# Mutating a minibinder against a clostridial DUF3848 protein

Our target is a DUF3848 domain-containing protein from Clostridia, possibly just one domain of it.

The target sequence: MLDRELTDAEKSARSLISKLPTEQLLEQWEMTTTMTDPGTSTVRGWLMDELEKRNPEGFDKWLDDDECNDEDLRKFILG

Its binding site is largely helical and rich in acids, including D49, E52, D64, D66 and D70. Among them lie the hydrophobic W46, M48, F59, W62 and L63.

We start from this 88-residue minibinder: SFFEKIEYFIKGFRIIIRKEKPGISDSDFGNSFRRAWELLSKADVNEDDIIKIIKRIIKRVARAFGISAEIAKKIFDFIKKEIFKKNQ

Modelled complex:
């Protein structure tokens, strides 16, 4: 199946995500770490993209760290 | 051989990700990988930095699937070993 419908959902989700406070993005990021539902990884990708946009330097430091967990992203983004 | 390394990376990475998350769809993997790949195509890096780029792709995709940093590092270490295997 092509991702054409998912593309429309992507536009809507990215728009919603772009309007959320950073704290809420981090809460969704932390809450979704253990979720196994189909599509969860796609949403988490959108969350990472927005958080990266808001603090590219902090995001890169987190991504490059081989020991930090998902909850640590909060301190890198906010710090 | 550069293209061969990339093709080998994609094939191996997909297999490993499915092992870590058996329920992922080809569509979920494809979307996650293509986005990370697009970031690679925009990076101002030379061929000698391809390993750094691969590491970042692996980590972006793995973390999207909820895979830990520790396991993502293990995936990178395995793929790095396989890529350099051709140089020996």
């Amino acid at each position: 199946m092509l991702d054409r419908e998912l593309t429309d959902a992507e536009k809507s989700a990215r728009s919603l995500i772009s309007k959320l406070p950073t704290e809420q993005l981090l809460e969704q990021w932390e809450m979704t770490t253990t979720m196994t539902d189909p599509g969860t990884s796609t949403v988490r990708g959108w969350l990472m993209d927005e958080l990266e946009k808001r603090n590219p330097e902090g995001f890169d430091k987190w991504l490059d760290d081989d020991e930090c967990n998902d909850e640590d992203l909060r301190k890198f983004i906010l710090g | 051989s550069f293209f061969e390394k990339i093709e080998y990376f994609i094939k191996g990475f997909r297999i490993i990700i499915r092992k870590e998350k058996p329920g992922i769809s080809d569509s979920d993997f494809g979307n996650s990988f293509r986005r990370a790949w697009e970031l690679l195509s925009k990076a101002d890096v030379n061929e000698d930095d391809i390993i750094k780029i691969i590491k970042r792709i692996i980590k972006r995709v793995a973390r999207a699937f909820g895979i830990s940093a520790e396991i993502a590092k293990k995936i990178f270490d395995f793929i790095k070993k396989e890529i350099f295997k051709k140089n020996q």

Every structure and every effect on binding here comes from a prediction model, not from measurement. We compare each mutant with the running best, initially the starting design. Mutated positions are always the binder's.

## R to F at position 63

R to F at position 63 leaves the score about level, so we keep the starting design. In helix 3, R63 pairs with target D70 and hydrogen-bonds to the backbone of C68. Phenylalanine gives up those bonds, stays against target W62 and adds packing on W29 and N69, which may compensate.

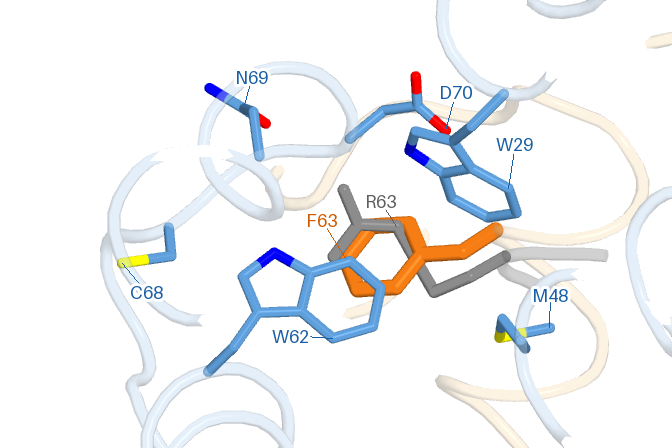
R to F at position 63 near target W29, W62 and D70, with the old side chain gray, the new one orange and target residues blue. In every panel, a dashed line is a polar contact in that particular model; the text goes by what most predictions agree on, which may be fewer bonds.

## D to E at position 28

D to E at position 28, in helix 2, is predicted to diminish binding. Both acids hydrogen-bond to the backbone of target G39, and the longer glutamate also reaches target S41. The contacts don't explain the decline.

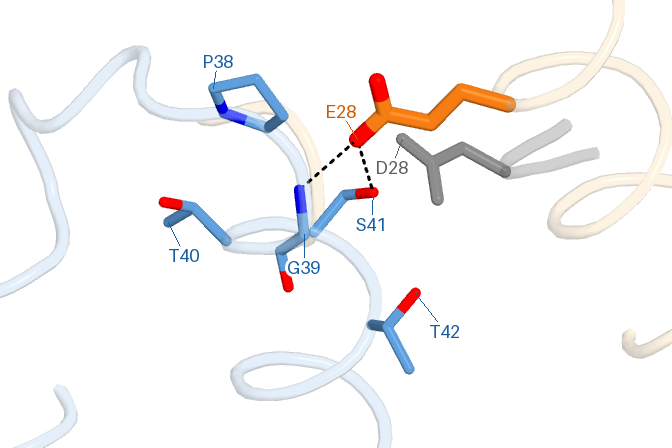
D to E at position 28, beside target G39 and S41.

## R to W at position 63, A to G at position 64

Together, R to W at position 63 and A to G at position 64 are far inferior by the score. The model cannot place this mutant reliably. Tryptophan cannot form the salt bridge to target D70, while glycine removes a methyl group from against target S41 and may loosen helix 3. Either could be responsible.

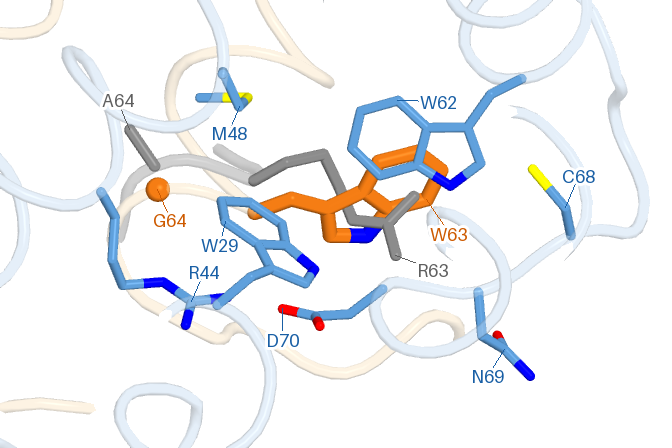
R to W at position 63 and A to G at position 64, with target R44, W62 and D70.

## R to I at position 35, S to I at position 41

R to I at position 35 with S to I at position 41 is predicted to boost binding greatly, and this becomes the running best. In helix 2, R35 pairs with target D49 but sits near the like charge of target R14. Isoleucine instead packs on target T42, G45 and W46, and binder R34 gains a salt bridge to target E10.

Trading repulsion for hydrophobic packing is a plausible explanation. Binder position 41, in a loop, makes no lasting contact before or after, but we cannot separate the two mutations' effects.

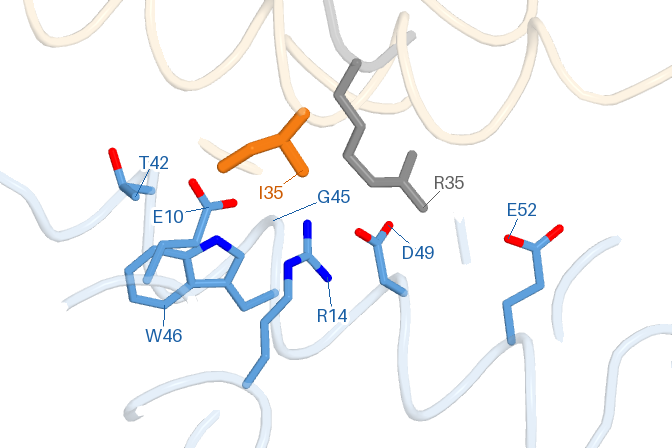
R to I at position 35, among target R14, T42, G45, W46 and D49.

## R to K at position 63, F to A at position 65

Combining R to K at position 63 with F to A at position 65 sharply diminishes predicted binding and leaves the binder's placement uncertain. Lysine keeps the charge but lacks arginine's broad hydrogen-bonding group, and alanine removes the ring that rests on target S41. Either loss might matter.

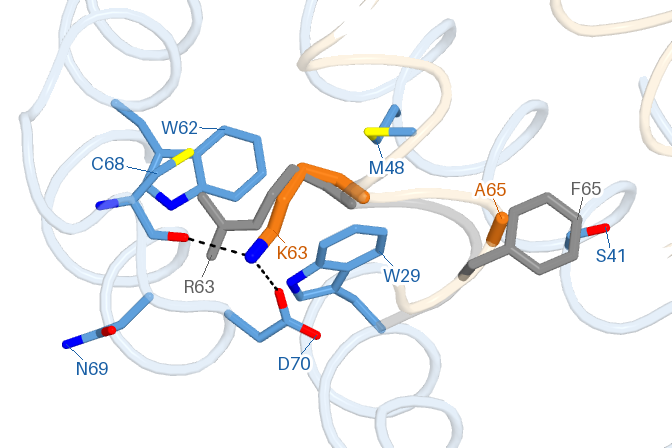
R to K at position 63 and F to A at position 65, with target S41, W62 and D70.

## K to R at position 59, A to D at position 64

With K to R at position 59 and A to D at position 64, the mutant is far inferior by the score. No dependable complex emerges. Arginine retains the charge that K59 offers target D66, whereas aspartate puts an acid where alanine fits against target S41. Crowding there is possible, though unproven.

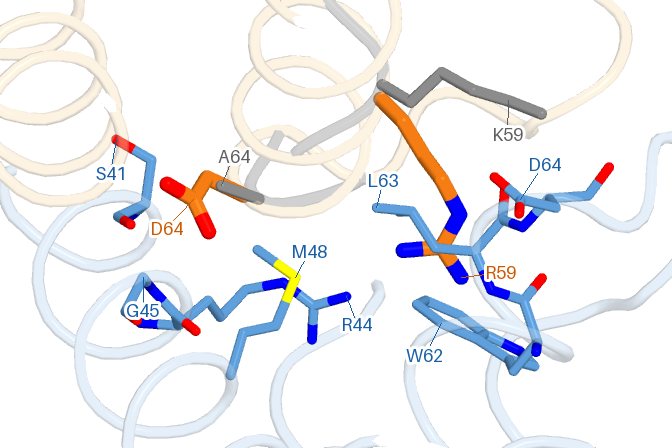
K to R at position 59 and A to D at position 64, laid onto the earlier pose near target S41, R44 and L63.

## S to R at position 32, R to E at position 60

Predicted binding falls steeply with S to R at position 32 and R to E at position 60, and the model settles on no trustworthy arrangement. Binder S32 hydrogen-bonds to target S41, where arginine may be too bulky. Binder R60 pairs with target D49 and E52, which glutamate would be expected to repel.

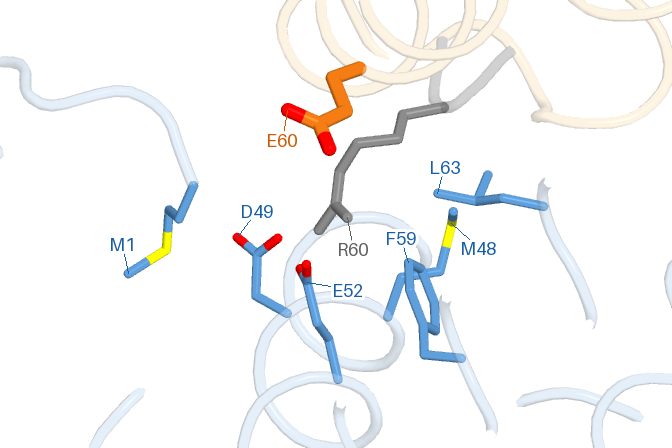
R to E at position 60, with target D49, E52, F59 and L63.

## A to I at position 69

A to I at position 69, in helix 4, is inferior by the score. Alanine lies against target D66 and E67; isoleucine touches only D66. Binder E70 also loses its backbone hydrogen bond to target D66, suggesting that added bulk disturbs the fit against this loop.

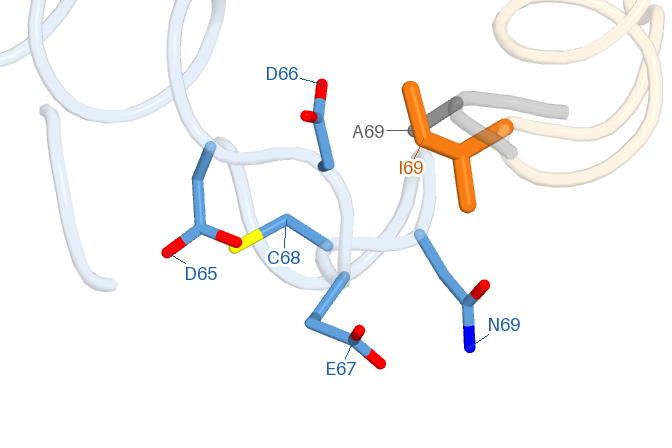
A to I at position 69, beside target D66 and E67.

## E to D at position 38

E to D at position 38 makes little difference to the score, and we don't keep it. Neither acid stays in contact with the target from this spot on helix 2.

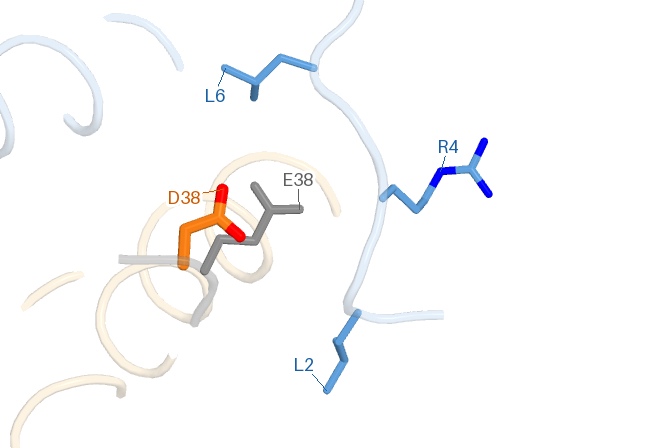
E to D at position 38, with target L2, R4 and L6.

## S to E at position 32, E to K at position 38

S to E at position 32 plus E to K at position 38 is predicted to diminish binding greatly. The model offers no reliable binding geometry. Glutamate replaces the small serine bonded to target S41, making it a natural suspect, but the charge reversal at position 38 could also contribute.

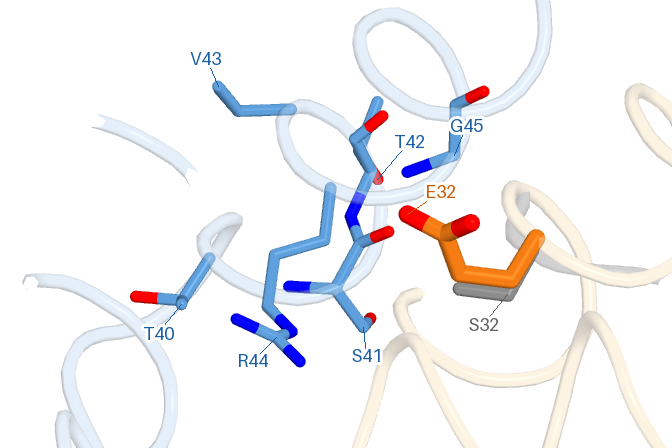
S to E at position 32, laid onto the earlier pose near target S41 and T42.

## E to H at position 70

The score is essentially unchanged by E to H at position 70, so the running best stands. This helix 4 residue bonds to target D66 backbone to backbone, which histidine does too.

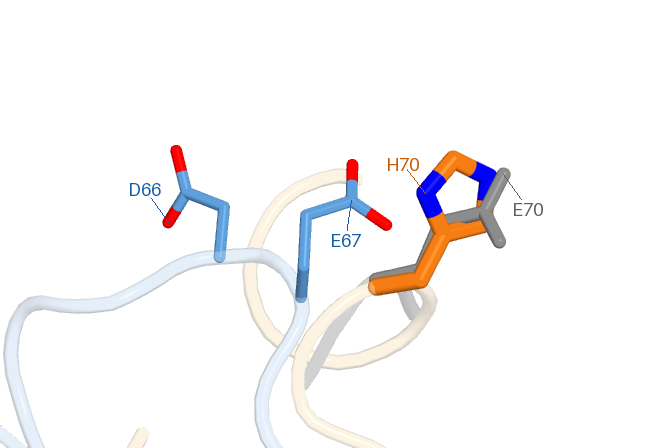
E to H at position 70, next to target D66 and E67.

## S to N at position 32, K to E at position 73

S to N at position 32 with K to E at position 73 is far inferior by the score. Asparagine adds contacts with target S41, but binder I35 loses its packing on target T42. In helix 4, glutamate replaces the lysine resting on target D66, bringing like charges together. Repulsion, a disturbed fit, or both may outweigh the new bonds.

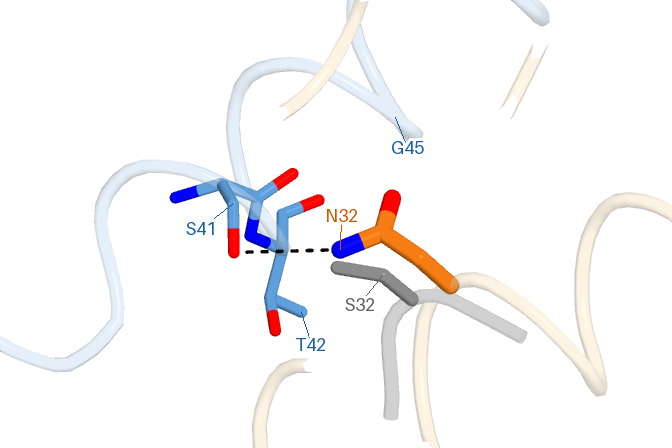
S to N at position 32, beside target S41, T42 and G45.

## S to V at position 32, R to A at position 60

A large drop in predicted binding follows S to V at position 32 and R to A at position 60. Valine touches target S41 without serine's hydrogen bond. Alanine loses the salt bridges to target D49 and E52 and only grazes M48 and L63. The binder shifts, perhaps because both anchors go at once.

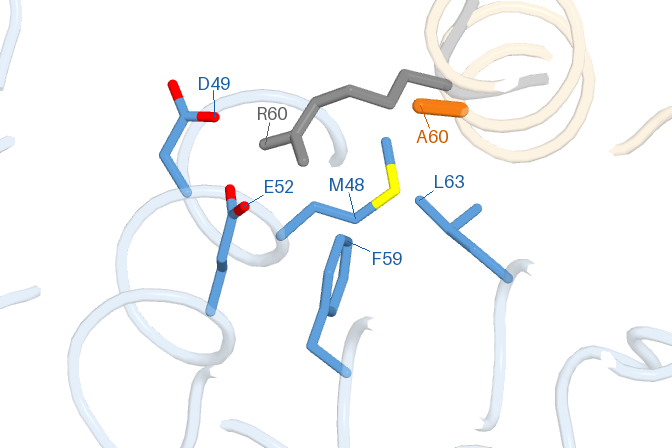
R to A at position 60, with target M48, D49, E52 and L63.

## L to H at position 39

L to H at position 39 scores about the same and is not kept. From helix 2, leucine hardly reaches target D49 and E52. Histidine packs on both and hydrogen-bonds to E52, but binder R56 loses its salt bridge to that acid, possibly offsetting the gain.

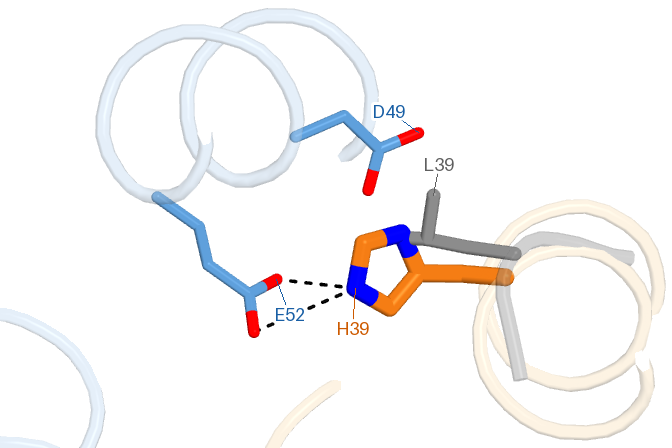
L to H at position 39, facing target D49 and E52.

## K to S at position 59

K to S at position 59 is predicted to diminish binding. Serine preserves contact with target L63 but loses the salt bridge to D66 and the hydrogen bond to the D64 backbone. Binder R63 also lets go of target D70. Reach and positive charge both seem useful here.

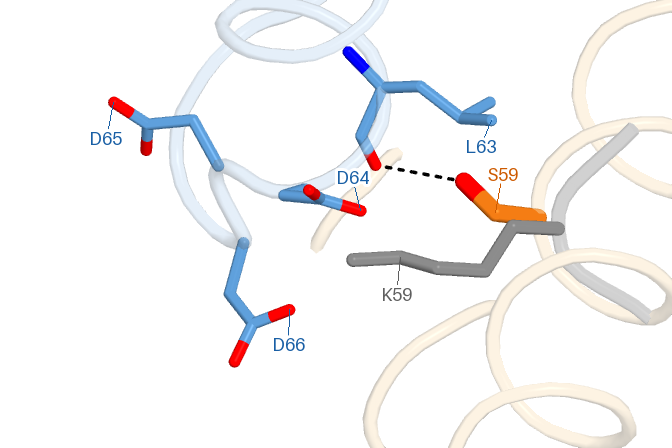
K to S at position 59, near target L63, D64 and D66.

## R to Y at position 60

By the score, R to Y at position 60 is inferior. Tyrosine still packs on target M48 and F59 and bonds to the G45 backbone, but cannot form salt bridges with D49 and E52. Packing apparently cannot replace that charge.

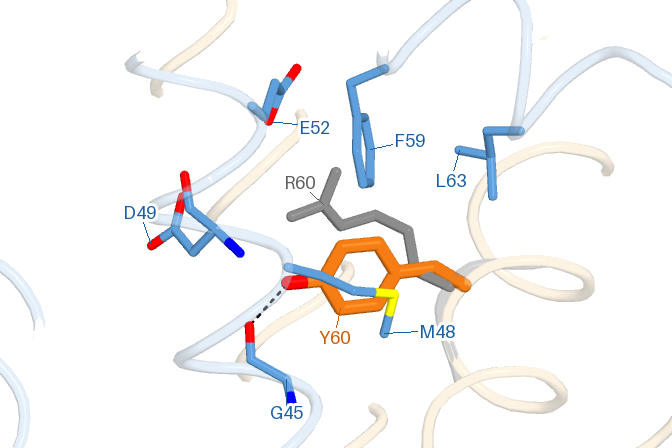
R to Y at position 60, among target G45, M48, D49, E52 and F59.

## L to R at position 39

L to R at position 39 is superior by the score and becomes the running best. Where leucine only brushes target D49 and E52, arginine packs on both and forms a salt bridge with E52. Binder R56 again releases that acid, but this time a full positive charge replaces it, which may be why arginine helps where the largely neutral histidine does not.

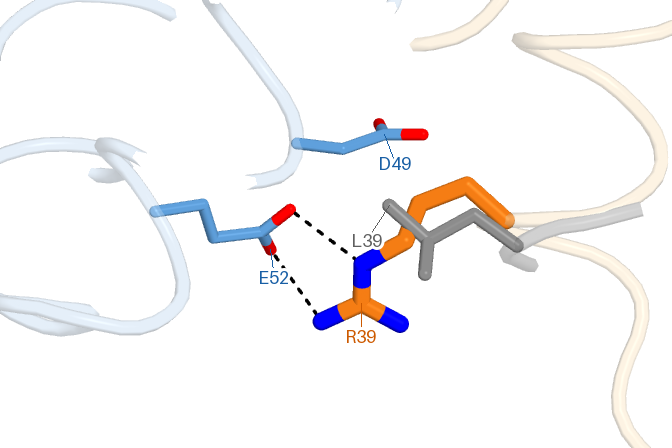
L to R at position 39, facing target D49 and E52.

## G to A at position 66, A to I at position 69

G to A at position 66 with A to I at position 69 greatly diminishes predicted binding. In the binder's loop, alanine packs on target T33, which glycine scarcely touches. Isoleucine lies on target E67 and C68 rather than D66, and binder K55, K59 and E70 lose their bonds to target D66. Isoleucine alone was already unfavorable, but the alanine's share is unknown.

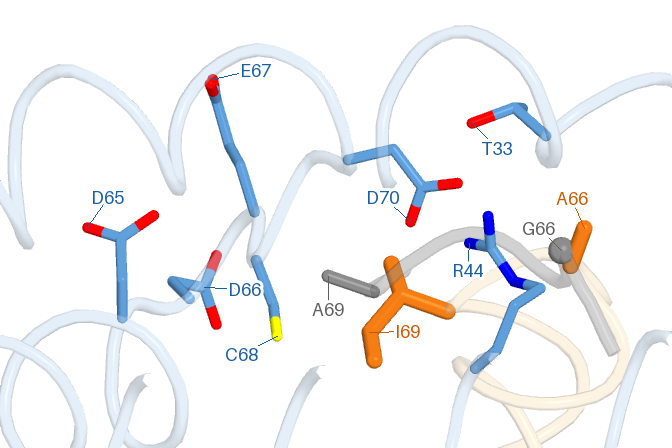
G to A at position 66 and A to I at position 69, with target T33, D66, E67 and C68.

## R to F at position 63, on the current running best

This time, R to F at position 63 is inferior by the score. Phenylalanine again trades bonds to target C68 and D70 for packing on W29 and N69. Now, however, binder K59 and R56 also lose salt bridges to target D66 and D60, respectively. A mutation's effect seems to depend on the surrounding design.

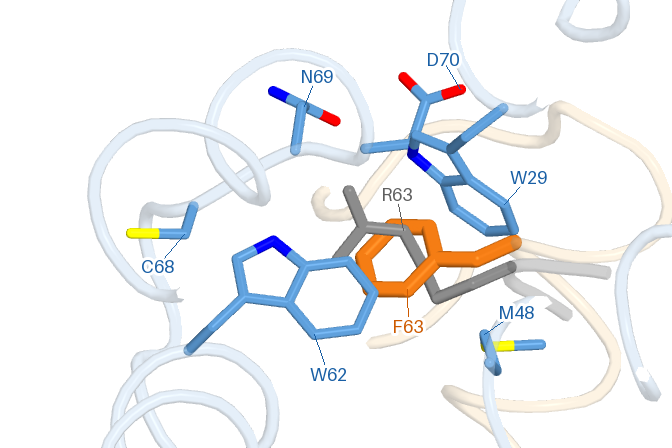
R to F at position 63, near target W29, W62, N69 and D70.

## What this target wants

The overall best carries R to I at position 35, L to R at position 39 and S to I at position 41. It is far superior to the start by the score, with a confidently predicted interface.

Its sequence: SFFEKIEYFIKGFRIIIRKEKPGISDSDFGNSFRIAWERLIKADVNEDDIIKIIKRIIKRVARAFGISAEIAKKIFDFIKKEIFKKNQ

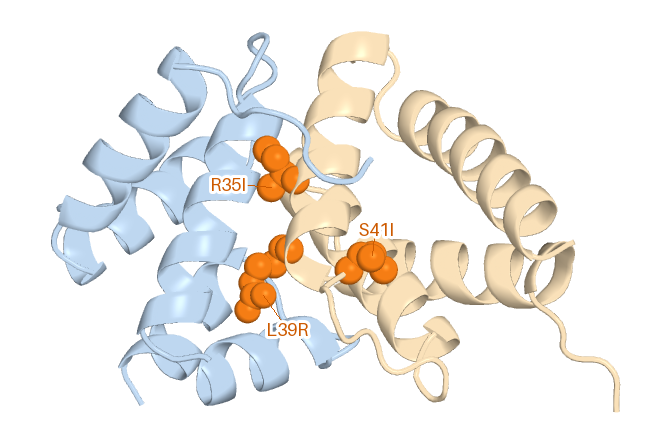
The final complex, with the target pale blue, the binder pale orange and side chains that differ from the start as orange spheres.

The predictions favor long, positive side chains facing the target's acids. Binder R39 meets target E52, R60 meets D49 and E52, K59 meets D66, and R63 meets D70. Binder K55 and R56 extend this network, though neither was mutated.

They also favor hydrophobic I35 against target T42, G45 and W46, although it was only tested alongside I41. Short side chains appear to suit the close approaches: binder D28 at target G39, A69 at the D66 loop and, less certainly because they changed only in pairs, S32 and A64 at target S41.

The predictions argue against removing the charge at binder position 59 or 60, adding bulk at 69 and, more tentatively, placing an acid at 73 beside target D66. Extra contacts alone do not assure better predicted binding; here they seem to help when their chemistry suits the target and the neighboring fit survives.